The target was a polyketide cyclase from Actinomycetes.

Target sequence: MPPAFPSSGLPQLEAEIHVDASVEAVWSLLSDLRAMSSRSPETVRMFISDAPQVGTKGINVNRKGAVVWPTTTKVTRWKPPSDDGTAALAFWVGPTNVEWSYELSSVDGGTRVVERRSPLRRANLSVRLASKWFMGGAENHDVELVDGMRRTLAALKADAERR

Starting minibinder sequence: GMTKKGKKKKRKKKLRMMILALKFAFAEMREGFFAAIDFLKEMIKADPNSKDSKEFKELIPVLIKEYKKLTKSYKKQLASLRKKLAQ

Folding the sequences together gives this model.
């Protein structure tokens, strides 16, 4: 697999939440990637191994309104909780060539979760036009993405704190 | 301001750029669909009788149907832009 190109000209999107649960408890929910995909507002189904590691591949089936499209994934980081109270995982999503990452750290008996989307290549004008014309437009797409990221984190928080 | 000839030339340049962008975007979307279908076929080949492979076999025709819908939308939009460019 060739390495992803660094993104230029596009901002990294980020969302953050505090979860009143241990890093290990949050990790157990986060690292179940099939279950985690159901917390995303656009992903209908993910097909991926139950035991992910760096290099593990999968696919997503996504939906927004009447539009359904696939994306592919490849796990790029897999760092279970360690003695320093941190954990992390990340995966590439194609063909859009972005990385989604989750970083966990222990804070005051709970967990800080940072979710990032890092474009690895300038989003092409052609990709934005395709979204606009094929998939019902891309107006305020960055706002919709950040809102979706926040909803995903809120769902994770709710699940983790039910324990 | 800009002359009528200058406005028409600028409009046609913009339309040509939009056509190129649309063609490129469709090519990228097509690659995504084929990559996903190929992945599913690889998973089926590796373990053809699994419960997961039954789901993969059912998903492939869904993805093909969605790809055909996007292709139809692409052809309609491309024809519309070419018509405008001819004006």

Nothing was measured in the laboratory; all structures and effects on binding were computed predictions.

The first variant made two replacements in the binder's first helix, A25W and L40A. A25 had rested on target A130, and L40 on target I59. Under this pair, predicted binding was far better, and the variant became the working design. W25 only grazed target F5, as A40 did I59, but binder E28, F39 and E42 gained contacts with target P95, T72 and K57, the last a salt bridge. Redistributing bulk may have seated the helix better, though neither replacement was tested alone.

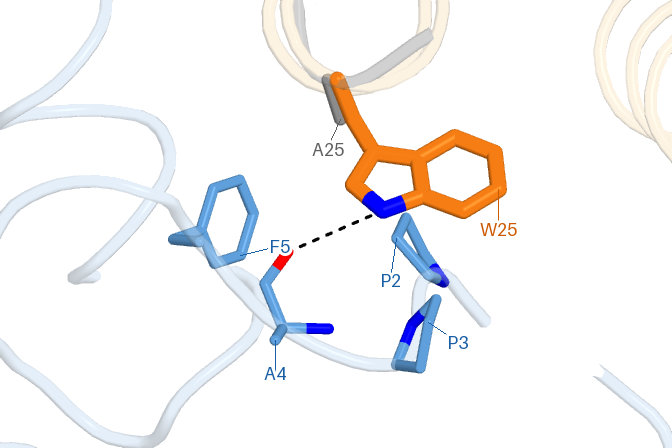
A25W near target P2, P3, A4 and F5, with the old binder laid onto the new pose, the old side chain gray, the new one orange and target residues blue. Each close-up shows one of several predicted models, with close polar atoms joined by dashes; the text goes by what most predictions agree on, which may be fewer bonds.

A21E and F24I changed first-helix residues that had touched target A130 and F134, and target V127, respectively. The modelled interaction suffered badly. The binder shifted, placing E21 on target L129 and I24 on target S126. A carboxylate probably suited this nonpolar patch poorly, and losing the aromatic ring may have added to the cost.

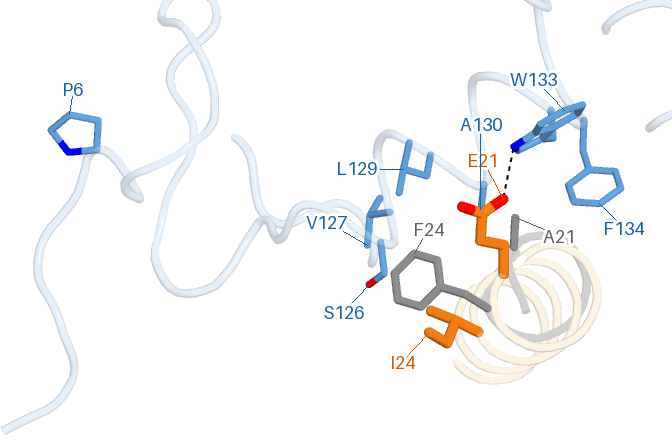
A21E and F24I beside target S126, V127, L129, A130 and F134.

F24D removed the same ring from target V127, while A36M lengthened a first-helix side chain lying against target P70. Following these replacements, the complex was predicted to be far less stable. No reliable pose emerged to explain why, but a charge beside valine and crowding near proline were both plausible causes.

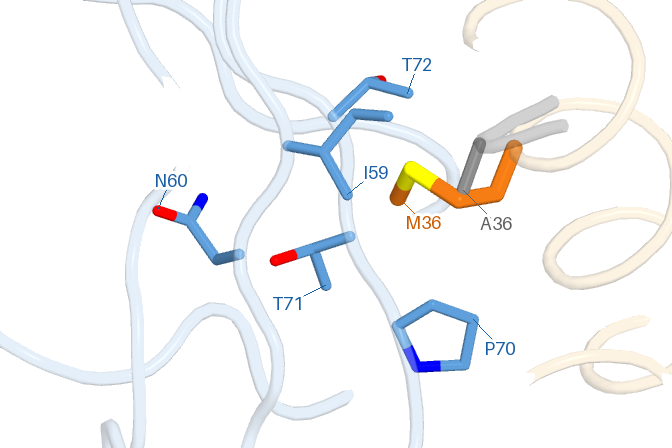
A36M among target I59, P70 and T72.

M18W and E42Y came next, both in the first helix. M18 had only brushed target F134, whereas E42 formed the salt bridge with target K57. Under these replacements, computed binding was far worse. W18 lay against target W133 and F134, Y42 found no lasting partner, and binder A21 moved from target A130 toward W133. The large indole may have disturbed neighbouring packing while the charge pair was also lost.

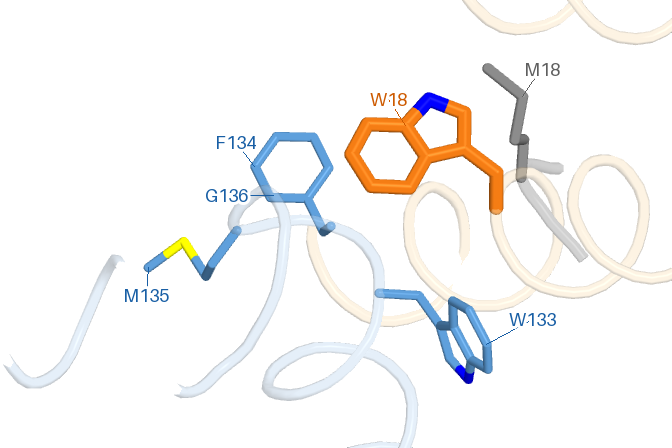
M18W beside target W133, F134, M135 and G136.

Another variant combined M43Q in the first helix with E66W in the second. M43 had covered target K57 and I59, and E66 had touched target V68. The predicted interaction suffered heavily. W66 reached target A66 as well as V68, but Q43 made no stable contact. Polar glutamine may have been a poor substitute beside I59, although the bulky tryptophan could also have been responsible.

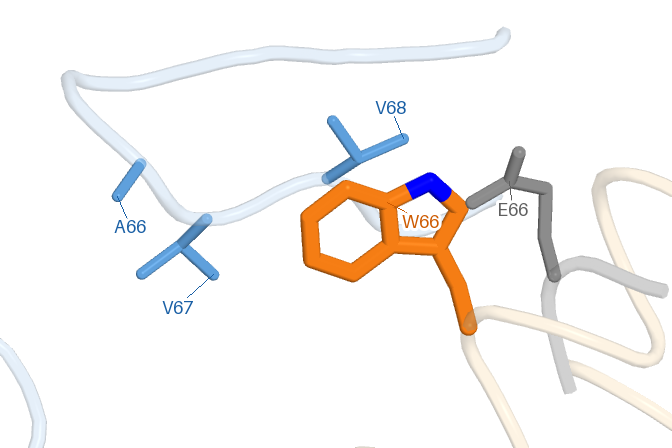
E66W alongside target A66, V67 and V68.

F33W and F39H altered two first-helix rings, F33 on target W69 and P70, and F39 on target K57, I59 and T72. Following the pair, the modelled complex was much less stable. W33 kept both partners, but H39 retained only I59. Binder E28 and E31 also left target P95, and binder M29 left target W69. Histidine was perhaps too polar for its site, and tryptophan may have pushed its neighbours away.

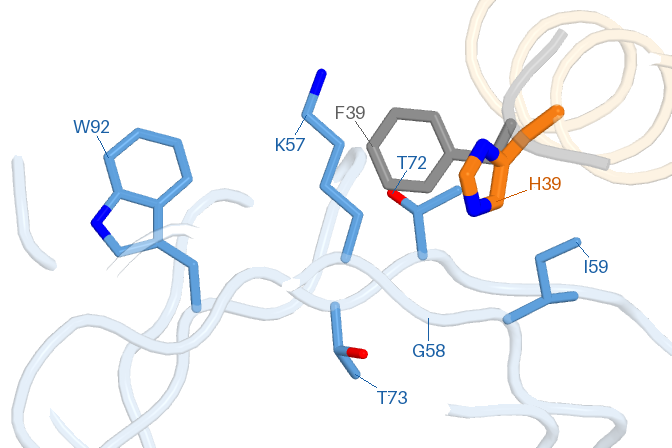
F39H with target K57, I59, T72 and W92.

A35G and F39L addressed the same part of the first helix, where A35 skimmed target T72 and F39 lay across target K57, I59 and T72. Predicted binding was essentially unaffected, and the working design was kept. G35 still skimmed T72, and L39 preserved all three partners. Position 39 therefore seemed to need a hydrophobic side chain, but not necessarily an aromatic one.

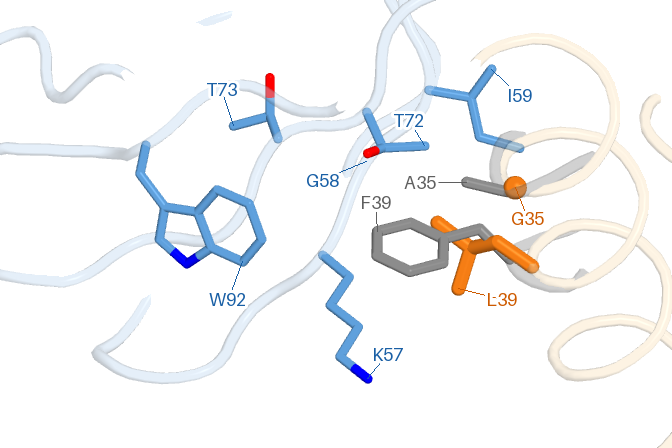
F39L and A35G near target K57, I59 and T72.

E28F and M43R replaced first-helix residues that had touched target P95, and target K57 and I59, respectively. The computed interaction suffered. F28 turned toward target F5 and V127, R43 had no steady partner, and binder E42 lost its salt bridge. Arginine may have been repelled by target K57. Like glutamine, it failed to keep methionine's contacts, though neither was tested alone.

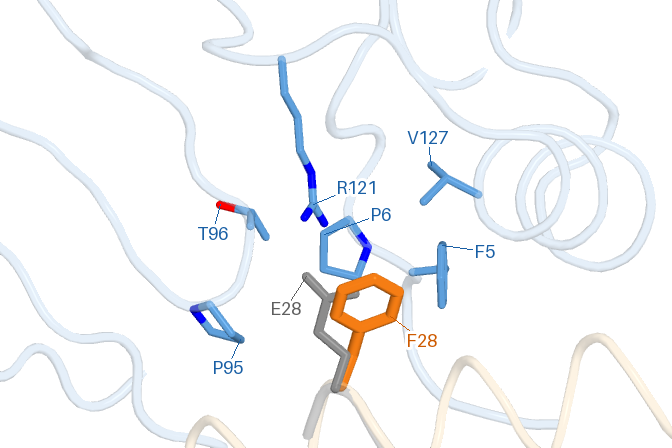
E28F amid target F5, P6, P95 and V127.

E28Y again changed the residue on target P95, this time with L59Y in the second helix, where leucine had rested on target F47 and I59. Following these replacements, the predicted complex was less stable. Y28 stayed on P95, while binder Y59 kept F47 but exchanged target I59 for V61. Binder D52 gained a salt bridge to target R45 as E42 lost its own. Either tyrosine may have been too bulky to preserve the earlier fit.

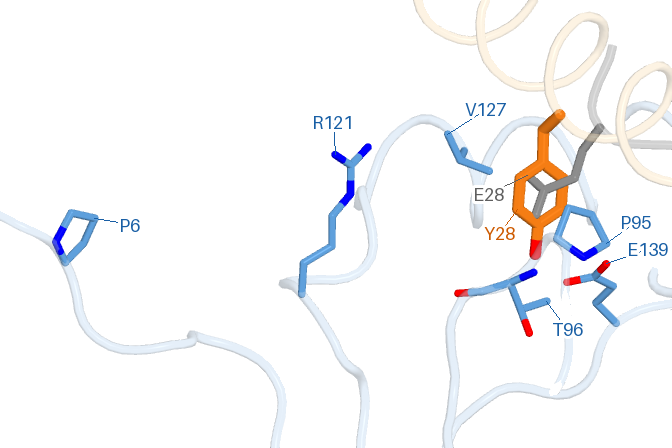
E28Y near target P6, P95, T96 and V127.

M17E and Q77I involved one residue from each helix. M17, in the first, had touched target L129 and W133, while Q77 had no regular partner. Under this pair, modelled binding was worse. Neither new side chain engaged the target, and binder F39 lost target T72 while E42 lost its salt bridge. A negative charge near the hydrophobic patch may have been unfavourable, but the contacts did not settle the cause.

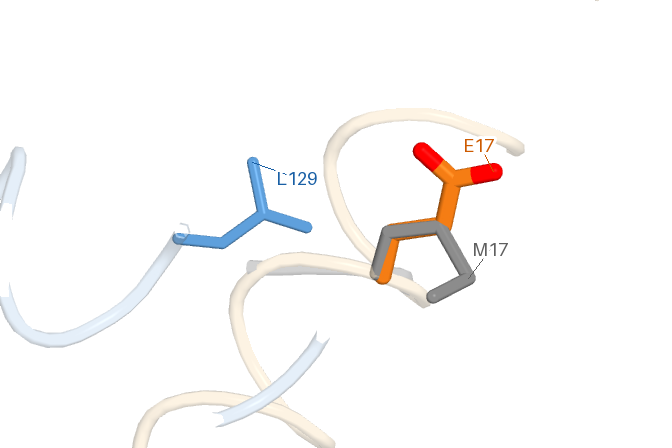
M17E near target L129, with the old binder laid onto the new pose.

M17I and M29I exchanged two first-helix methionines, M17 on target L129 and W133, and M29 on target W69. The predicted interaction was about the same, so the working design stood. I29 kept W69, I17 made no lasting contact, and binder L70 picked up target V67. The contacts of M17 appeared dispensable, unless gains elsewhere masked their loss.

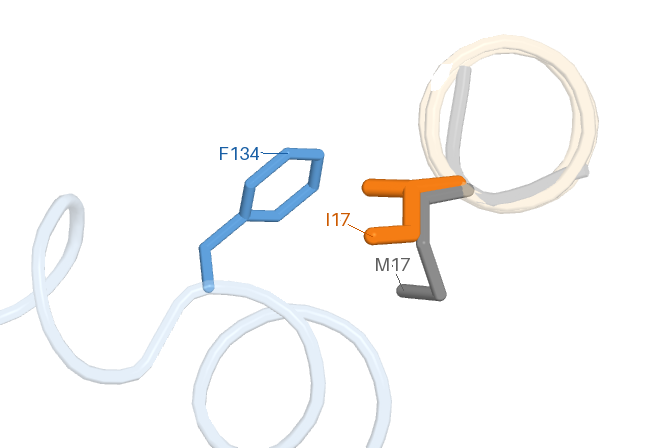
M17I and target F134, with the old binder superimposed on the new pose.

F24M and E66R changed the residues lying on target V127 and V68, respectively. Following these replacements, the complex was computed to be less stable. R66 still touched V68 despite the reversed charge, but M24 held no steady contact and binder M17 slipped off target L129. Together with the isoleucine and aspartate variants, this suggested that the ring of F24 mattered, although each carried a second replacement.

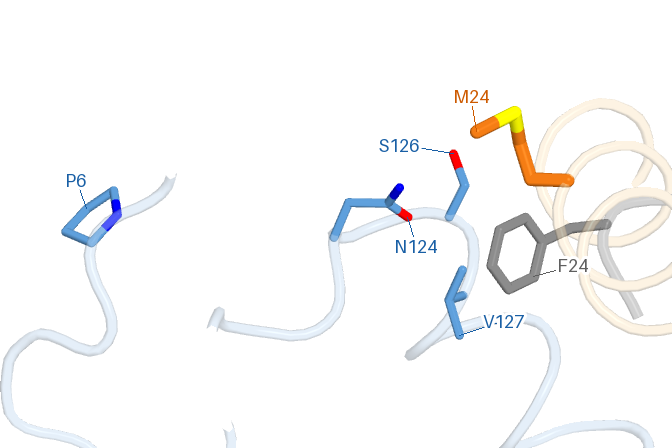
F24M beside target P6, N124, S126 and V127.

A40M and L59K approached target I59 from both helices. A40 had barely reached it, while binder L59 sat against it and target F47. Under these replacements, predicted binding was far worse. The binder could not be placed with confidence. Lysine would have brought a charge into a hydrophobic contact, and methionine restored bulk where the starting design had leucine, so either could have disrupted the fit.

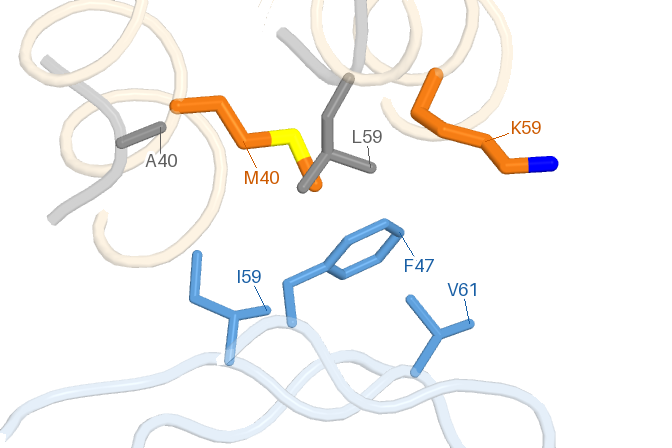
L59K and A40M with target F47, I59 and V61.

A36T enlarged the alanine on target P70, and D52Q neutralised a second-helix residue with no stable partner. The modelled interaction suffered severely. T36 touched target I59 and P70, Q52 remained unengaged, and binder E31 lost target P95 while E42 lost its salt bridge. As with A36M, the result hinted at limited room around position 36; branched threonine is also less suited to a helix than alanine.

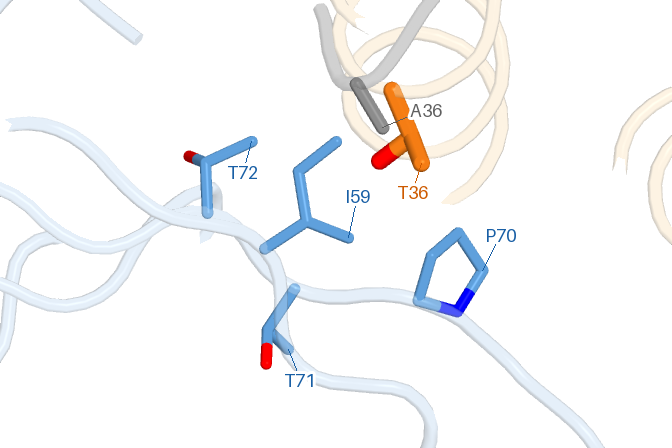
A36T among target I59, P70, T71 and T72.

M17V shortened the side chain on target L129 and W133, while E42K reversed the charge paired with target K57. Following the pair, the predicted complex was far less stable. V17 kept only L129, K42 had no steady partner, and binder E31, F39 and L59 lost target P95, T72 and I59, respectively. Since the similar M17I had been tolerated, repulsion between the two lysines was the likelier cause.

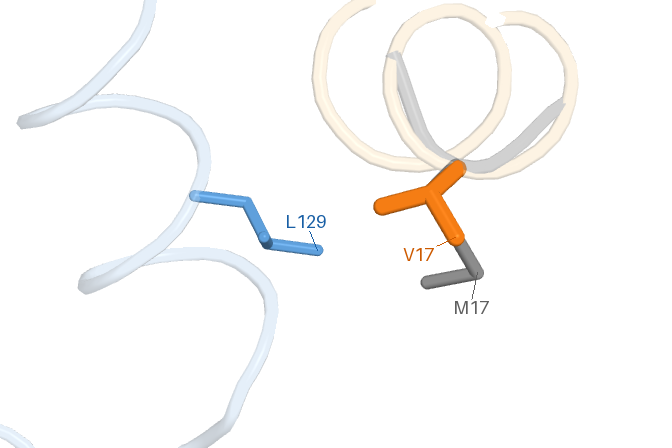
M17V near target L129, with the old binder overlaid on the new pose.

F33M and L63A changed residues that met target P70 from the first and second helices, with F33 also touching target W69. Under these replacements, computed binding was far worse. No dependable pose was obtained. Trimming both side chains probably removed too much hydrophobic surface around the proline, though their shares could not be separated.

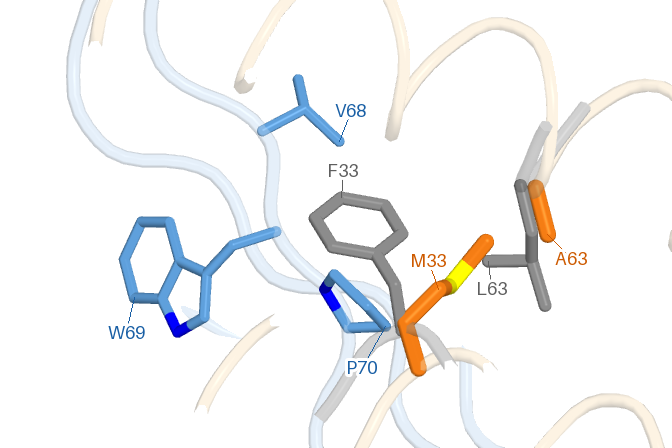
F33M and L63A around target V68, W69 and P70.

F39L was then paired with D52L. F39 had covered target K57, I59 and T72, while D52 lacked a steady contact. The predicted interaction benefited, and this variant became the working design. L39 kept the same partners, and L52 settled on target F47 and I48. Binder A36 gained target I59, and binder E55 formed a salt bridge with target R34, while E42 lost its bridge to target K57. Because F39L had been neutral alongside A35G, the new hydrophobic contact at position 52 was the likelier source of the gain, though D52L was never tested alone.

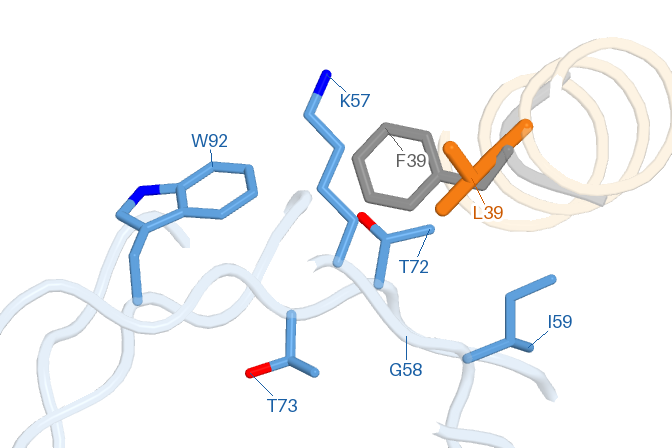
F39L beside target K57, G58, I59 and T72.

That variant was the best overall. It carried A25W, F39L, L40A and D52L, had a confidently modelled interface, and was predicted to bind far better than the starting design.

Final sequence: GMTKKGKKKKRKKKLRMMILALKFWFAEMREGFFAAIDLAKEMIKADPNSKLSKEFKELIPVLIKEYKKLTKSYKKQLASLRKKLAQ

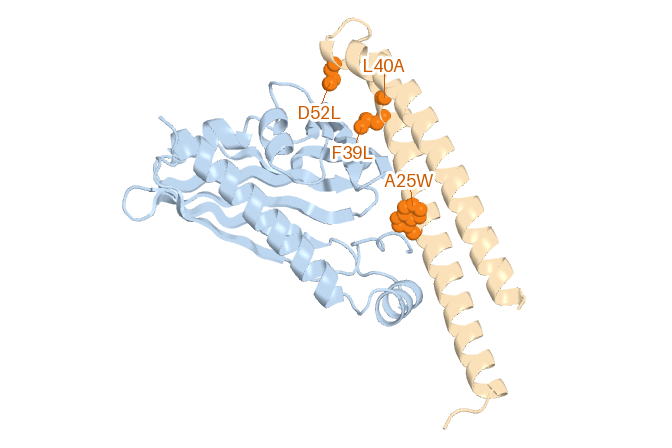
The final complex, with the target pale blue, the binder pale orange and side chains that differ from the start as orange spheres.

The predictions favoured a largely hydrophobic face spanning both binder helices. At its centre, F33, L63 and a small A36 surrounded target P70. Binder L52, F56 and L59 covered target F47 and its neighbours, and position 39 accepted leucine or phenylalanine against target K57, I59 and T72. Binder F24 lay on target S126 and V127. W25, favoured together with a small A40, ended up against target P3 and hydrogen-bonded to the backbone of target A4. Charge fitted where it had a partner, as binder E55 did in target R34 and R45. Glutamate was also preferred at binder position 42, although its salt bridge was not essential.

The replacements to avoid, all inferred from paired variants, were charges at binder positions 21, 24 and 59, polar residues at 39 and 43, lysine at 42, extra bulk at 36 and 40, and smaller side chains at 24, 33 and 63. New aromatic residues at 18, 28, 59 and 66 all touched the target, yet each came with poorer predicted binding.